# Swap by swap: a nanobody against a peptide ABC transporter substrate-binding protein

The target was a peptide ABC transporter substrate-binding protein from Cyanophyceae.

Target sequence: MTKNIPPSSDDNNTPENPGRKPKKVKLILIGSPEKVWKTIIALYGLKYAYPNEWSTPDPTGKPDEIMTFLIRYFYVD

Starting nanobody, numbered sequentially along the chain: QLQLVESGGGLVQAGGSMRLSCAASRNIKRYILGWHRQAPGKQRELVAKIVDHVTDYADSVKGRFTISRDNTKNTVYLQMNSLKVEDTAVYYCAARDFFSGKDYWGQGTQVTVSS

The two are predicted to dock like this:
């Protein structure tokens, strides 16, 4: 399984250029288990993410509602 | 708990075809389903995966193997065509419950491809 691999952390403290370090975006899916599952299938069909890249879902505390997340790393210029 | 039982393995000549079946003890709708194989002395490897309608294959089997499912029979299939001696392995059906992160494995079925 391909996993979302974090970029290297060898970028030493360089305050003048924040784009030298990769940034992360956290994508969060919240909804009923059925709708979250269907969304993950759709994203997999679009080749955006493998299903195993999403966190194991957690209940949100609301009825019939779960949360899962995916982290993406990228460089900003 | 989900139980998986493979069938359909056996001996086949190179160039032949074989269909494996994996019967699941319950509804397979929300599982990541797949076939893996392990040849003697090798690590177990993914062969094919199906998530709802979306399929993915190892490069070594693309164009020769087809994974499919029948939700009314709770069954996953692997159609294997143009078999090669290097396809010889124990084939395992696997399922992952996305919501719990738990994996389930069958006991395996031997496929032997003779030259």

All structures and outcomes here were computed, and none was confirmed by experiment.

## Trial 1: K49->M/F98->I

With K49->M/F98->I, the nanobody was predicted to bind worse than the starting design, which remained the incumbent. In CDR3, F98 had rested against target W37, I40, W54 and P57, while K49 in CDR2 only grazed target Y44 and Y50. The variant could not be placed reliably, so its contacts were unknown.

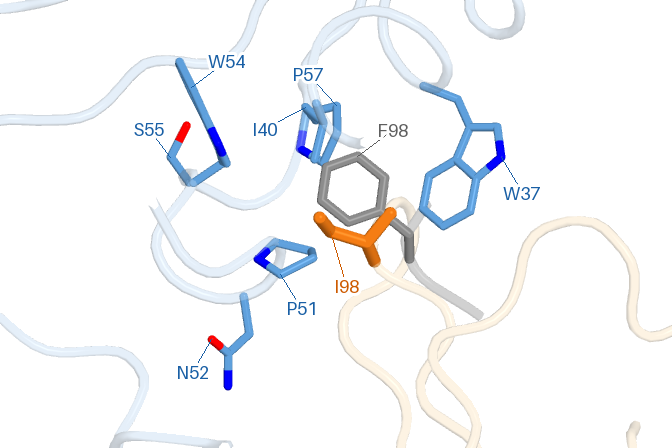
F98->I, with the old side chain gray, the new one orange and target residues, including W37, I40 and P57, blue. Only one of the repeated predictions is pictured each time, with dashes for its possible hydrogen bonds; the discussion ignores those that don't recur across predictions.

## Trial 2: K29->S/H53->R

The pair K29->S/H53->R was predicted to be damaging. Binder K29 had only brushed target W37, and binder H53 target I41. Such faint contacts, with no dependable model of the new complex, left the loss unexplained.

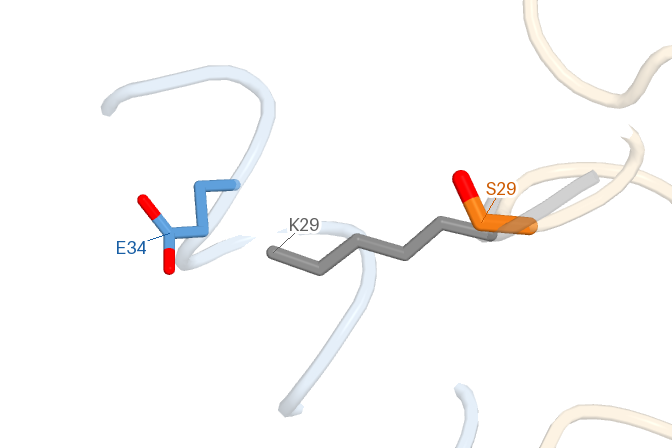
K29->S beside target E34.

## Trial 3: F98->M

On its own, F98->M was predicted to be severely damaging. No trustworthy binding arrangement emerged. Methionine is hydrophobic but flexible, and probably could not replace a flat ring against target W37, I40, W54 and P57.

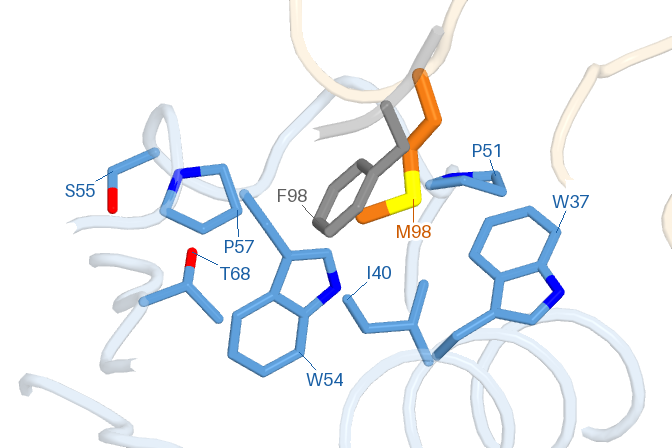
F98->M among target W37, I40, W54 and P57.

## Trial 4: K49->D/F98->I

The K49->D/F98->I variant was predicted to bind worse, and its placement was uncertain. It reversed a charge near target Y44 and Y50 and again removed the binder's well-packed ring. The ring was the likelier cause, though the pair did not separate the effects.

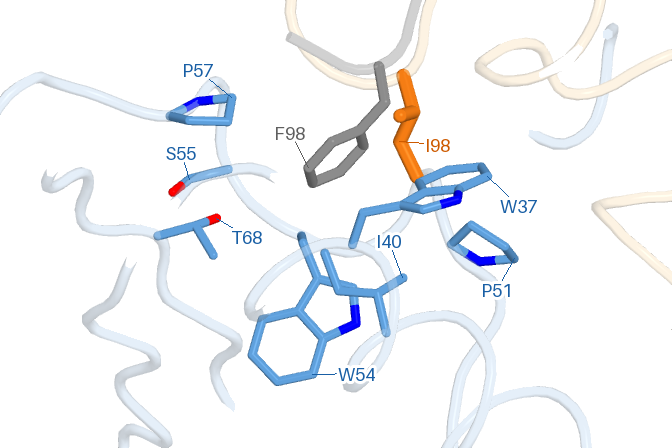
F98->I with target W37, I40, P57 and T68.

## Trial 5: Y31->I/D56->L

Together, Y31->I/D56->L were predicted to be highly damaging. Binder Y31 had lightly touched target W37, as binder D56 had target Y44 and Y50. These marginal contacts did not explain so large a loss, and the new ones could not be modelled with confidence.

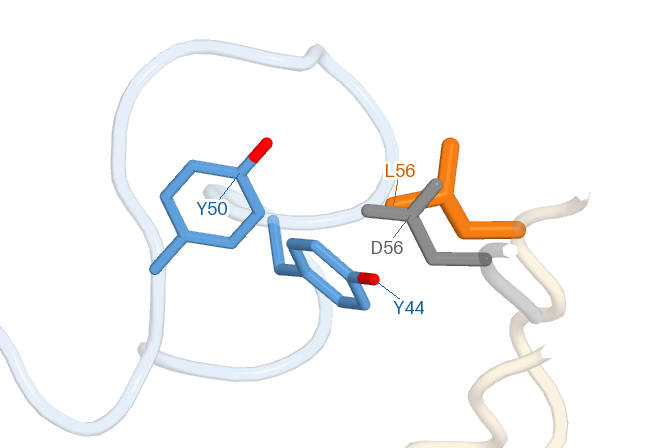
D56->L near target Y44 and Y50.

## Trial 6: V54->I/R96->W

The pair V54->I/R96->W was predicted to be advantageous, and this design became the incumbent. In CDR3, R96 had packed only against target N52, whereas tryptophan also reached M1 and P51. In CDR2, I54 kept valine's contact with target Y44 but lost G45. Elsewhere, binder I32 gained target M1 and W37, and binder F98 gained target T68. A broad aromatic ring suits a proline surface, but neither swap could take sole credit.

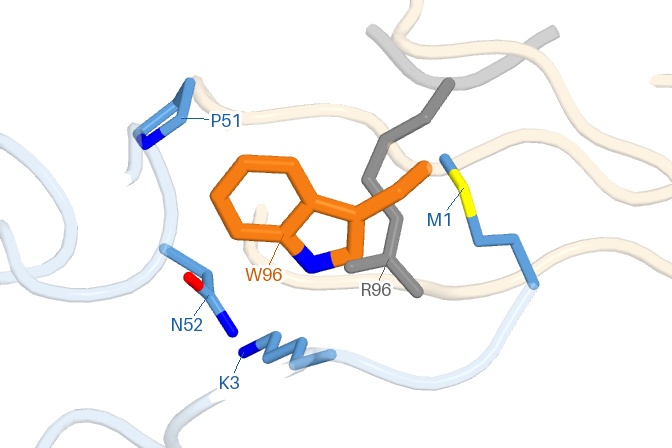
R96->W with target M1, P51 and N52.

## Trial 7: G101->T

The CDR3 swap G101->T was predicted to be damaging. Threonine turned a faint contact with target T56 into packing and a hydrogen bond, while binder I32 lost target M1. Glycine allows backbone shapes that threonine resists, so the new bond may have come at the price of a strained loop.

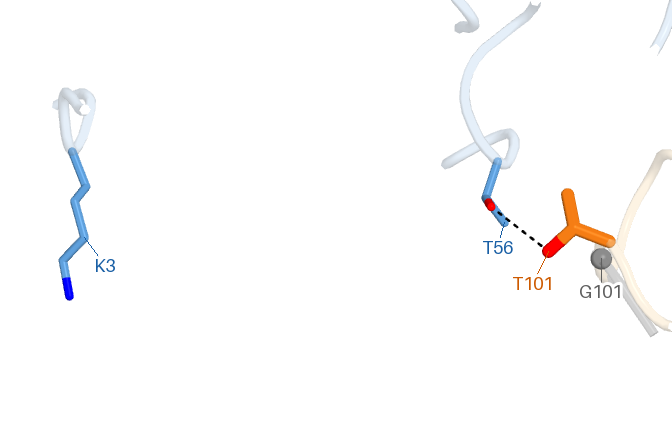
G101->T near target K3 and T56.

## Trial 8: F98->N

With F98->N, the nanobody was predicted to bind worse. It shifted on the target, and asparagine packed against target W37 and P51 and hydrogen-bonded to the backbone of P51 and N52. Contacts with target I40, W54, P57 and T68 disappeared from this position, although binder F99 picked up P57. The polar bonds apparently repaid only part of the lost packing.

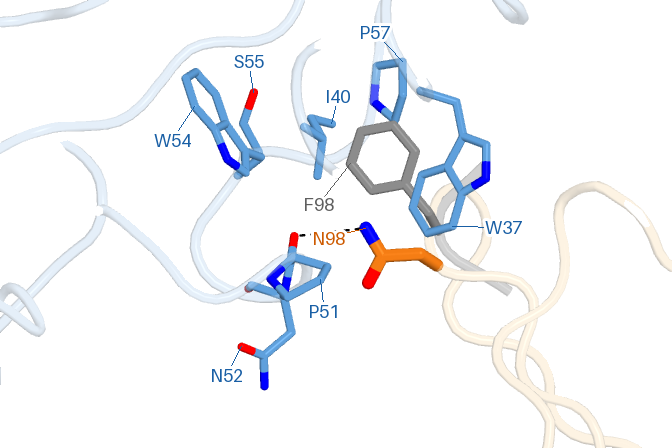
F98->N with target W37, P51 and N52.

## Trial 9: K29->T

In CDR1, K29->T was predicted to be tolerated, with about equal binding, and was not carried forward. Lysine had only skimmed target W37 and threonine made no lasting contact, so there was probably little to lose.

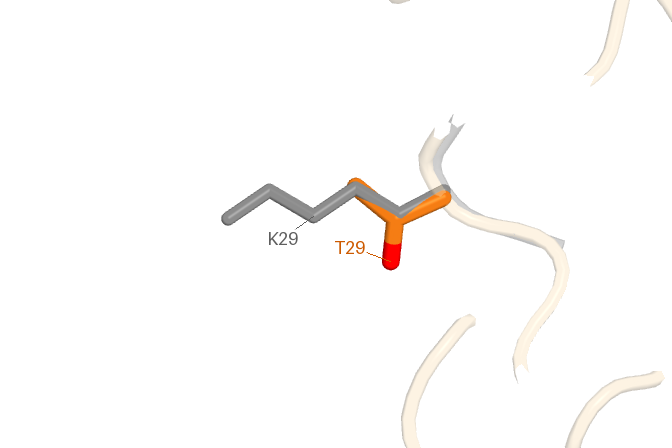
K29->T, with no target residue close enough to draw.

## Trial 10: F98->I

The single swap F98->I was predicted to be severely damaging. Isoleucine kept target W37 and I40 and added P51, but gave up W54, P57 and T68. Binder I32 also lost target M1 and W37. Since polar asparagine had cost less, hydrophobicity alone seemed insufficient here, and the ring's shape and reach probably mattered.

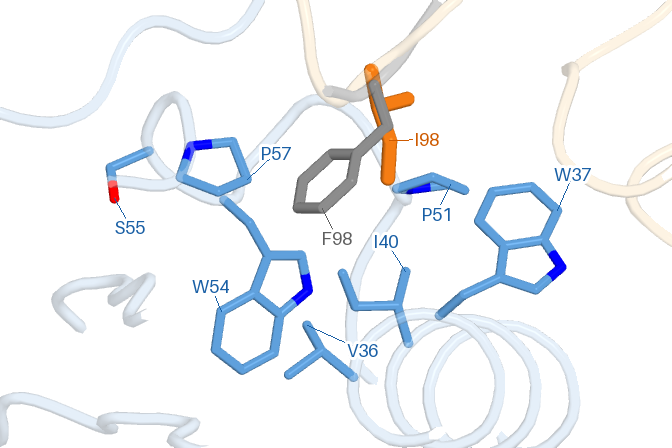
F98->I among target W37, I40, P51 and P57.

## Trial 11: R30->Y

The R30->Y variant was predicted to bind better and became the incumbent. Arginine had by now only glancing contact with target P33, E34 and W37, whereas tyrosine settled against that stretch of helix. Its CDR1 neighbour K29 gained packing and a salt bridge with target E34, plus a backbone hydrogen bond to target W37. The ring may have seated the loop well enough to outweigh some packing lost by binder I32 and F98.

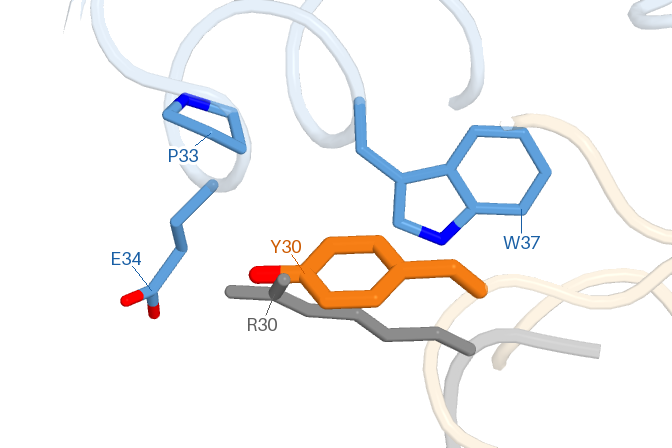
R30->Y beside target P33, E34 and W37.

## Trial 12: K29->R/F99->L

The combination K29->R/F99->L was predicted to be tolerated, leaving the incumbent in place. Arginine kept the backbone hydrogen bond to target W37 but lost the salt bridge and packing with E34. Leucine only brushed target P33, P57 and I66, where phenylalanine had packed. Either those contacts were dispensable or something offset them, perhaps the new contact of binder A94 with target M1.

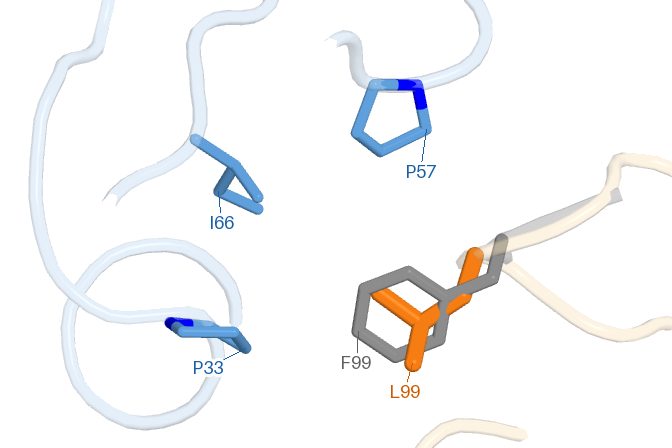
F99->L with target P33, P57 and I66.

## Trial 13: I54->S

With I54->S, the nanobody was predicted to bind far worse. In this incumbent, isoleucine lay against target I41 and Y44, and serine retained only Y44. Binder Y30 also lost target P33, and binder V51 lost target W37 and P51. A small polar side chain probably covered this helix face poorly and loosened other contacts too.

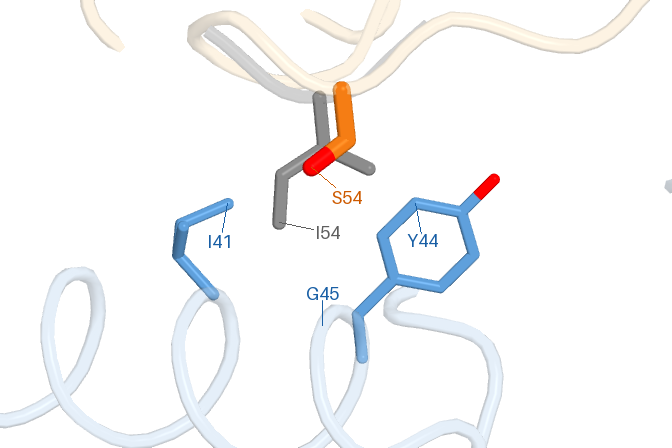
I54->S beside target I41, Y44 and G45.

## Trial 14: V51->W

The CDR2 swap V51->W was predicted to be highly damaging. Tryptophan met the same target residues as valine, W37, Y44 and P51, so the contacts did not explain the drop. Crowding by the much larger side chain was one possibility.

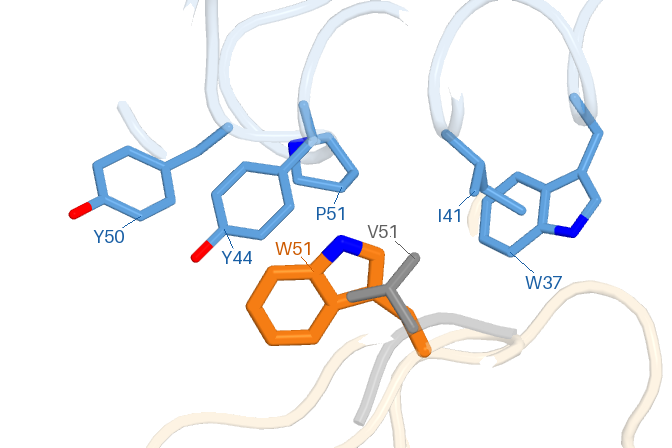
V51->W among target W37, Y44 and P51.

## Trial 15: I54->R/F99->T

The I54->R/F99->T variant was predicted to bind much worse. Arginine kept target Y44 but traded I41 for packing on G45 and a hydrogen bond to its backbone. Threonine lost phenylalanine's packing on target P33, P57 and I66. Both swaps brought polar groups to largely nonpolar surfaces, and either could have been responsible.

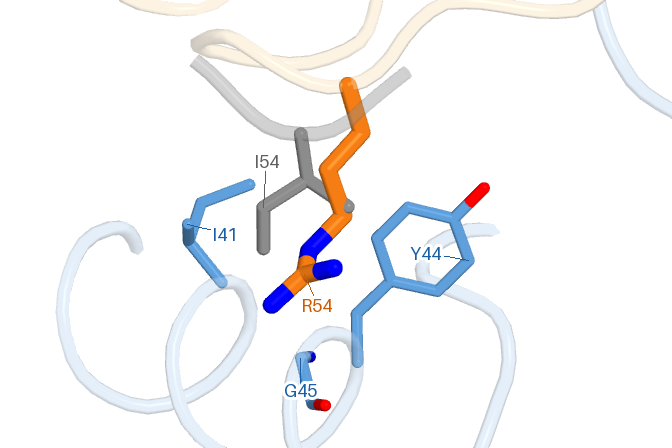
I54->R with target I41, Y44 and G45.

## Trial 16: Y31->S

In CDR1, Y31->S was predicted to be advantageous and was carried into the new incumbent. Both residues merely grazed target W37, but elsewhere binder W96 gained W37 and binder F98 regained target T68. Binder K29 stopped packing on target E34, and binder V51 on target W37. The benefit was probably indirect, with the smaller residue letting CDR3 settle closer.

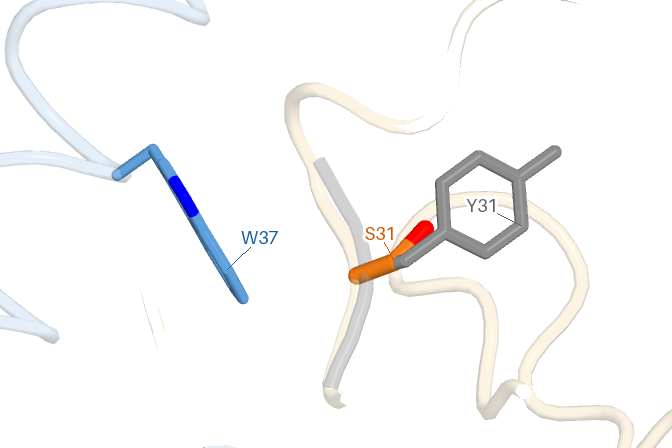
Y31->S near target W37.

## Trial 17: V51->L/F98->A

Together, V51->L/F98->A were predicted to be severely damaging. Leucine kept target Y44 and P51 and added I41. Alanine reached only target W37, where phenylalanine had also covered V36, I40, P57 and T68, and binder W96 lost its hold on W37. Earlier single swaps pointed to the missing ring, though leucine may have contributed.

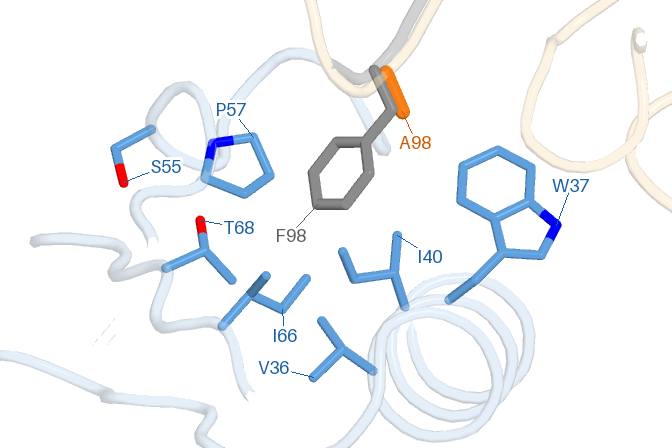
F98->A among target V36, W37, I40, P57 and T68.

## Trial 18: W96->N

With W96->N, the nanobody was predicted to bind worse. Tryptophan had spanned target W37, P51 and N52, while asparagine hardly reached M1 and N52. This isolated change suggested that the large ring mattered in its own right.

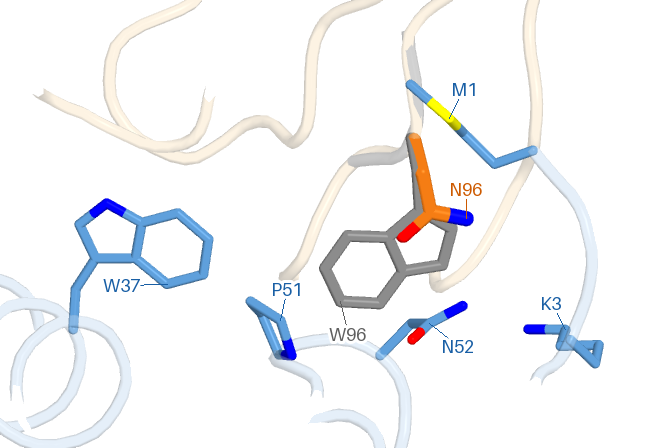
W96->N with target M1, W37, P51 and N52.

## Trial 19: K49->I

The swap K49->I was predicted to be tolerated and was not kept. Lysine's faint contacts with target Y44 and Y50 gave way to packing on target M1, which apparently added little.

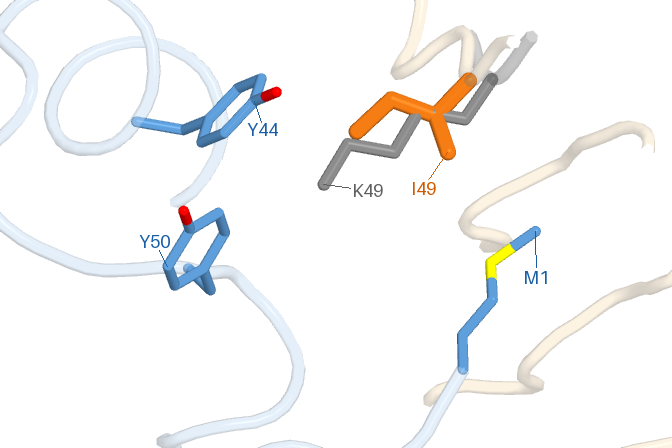
K49->I near target M1, Y44 and Y50.

## The final design: R30->Y/Y31->S/V54->I/R96->W

The best design carried R30->Y/Y31->S/V54->I/R96->W. It was predicted to bind far better than the start, with a confidently modelled interface.

Final sequence: QLQLVESGGGLVQAGGSMRLSCAASRNIKYSILGWHRQAPGKQRELVAKIVDHITDYADSVKGRFTISRDNTKNTVYLQMNSLKVEDTAVYYCAAWDFFSGKDYWGQGTQVTVSS

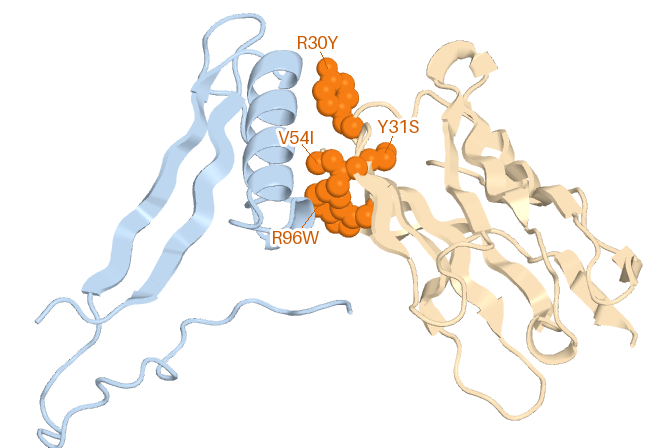
The whole final complex, with the target pale blue, the binder pale orange and side chains that differ from the start as orange spheres.

## What this target wanted from a binder

The predictions favored aromatic side chains around target W37. Binder F98 lay against it and target V36, I40, P57 and T68, and every variant lacking that ring was predicted to bind worse. Binder W96 linked target W37 to P51 and N52, while binder Y30 covered target P33, E34 and W37, best with a small serine next to it at 31.

Along the target helix bearing I41 and Y44, the predictions favored modest hydrophobic side chains, valine at binder 51 and isoleucine at 54. Binder K29, which formed a salt bridge with target E34, appeared more forgiving, as did binder K49 and, in one paired swap, F99.

The predictions argued against replacing binder F98 or G101, putting a very large residue at 51, or placing small polar residues at 54 or 96. New hydrogen bonds did not rescue the variants that gave up packing at 98, or at 54 and 99 together.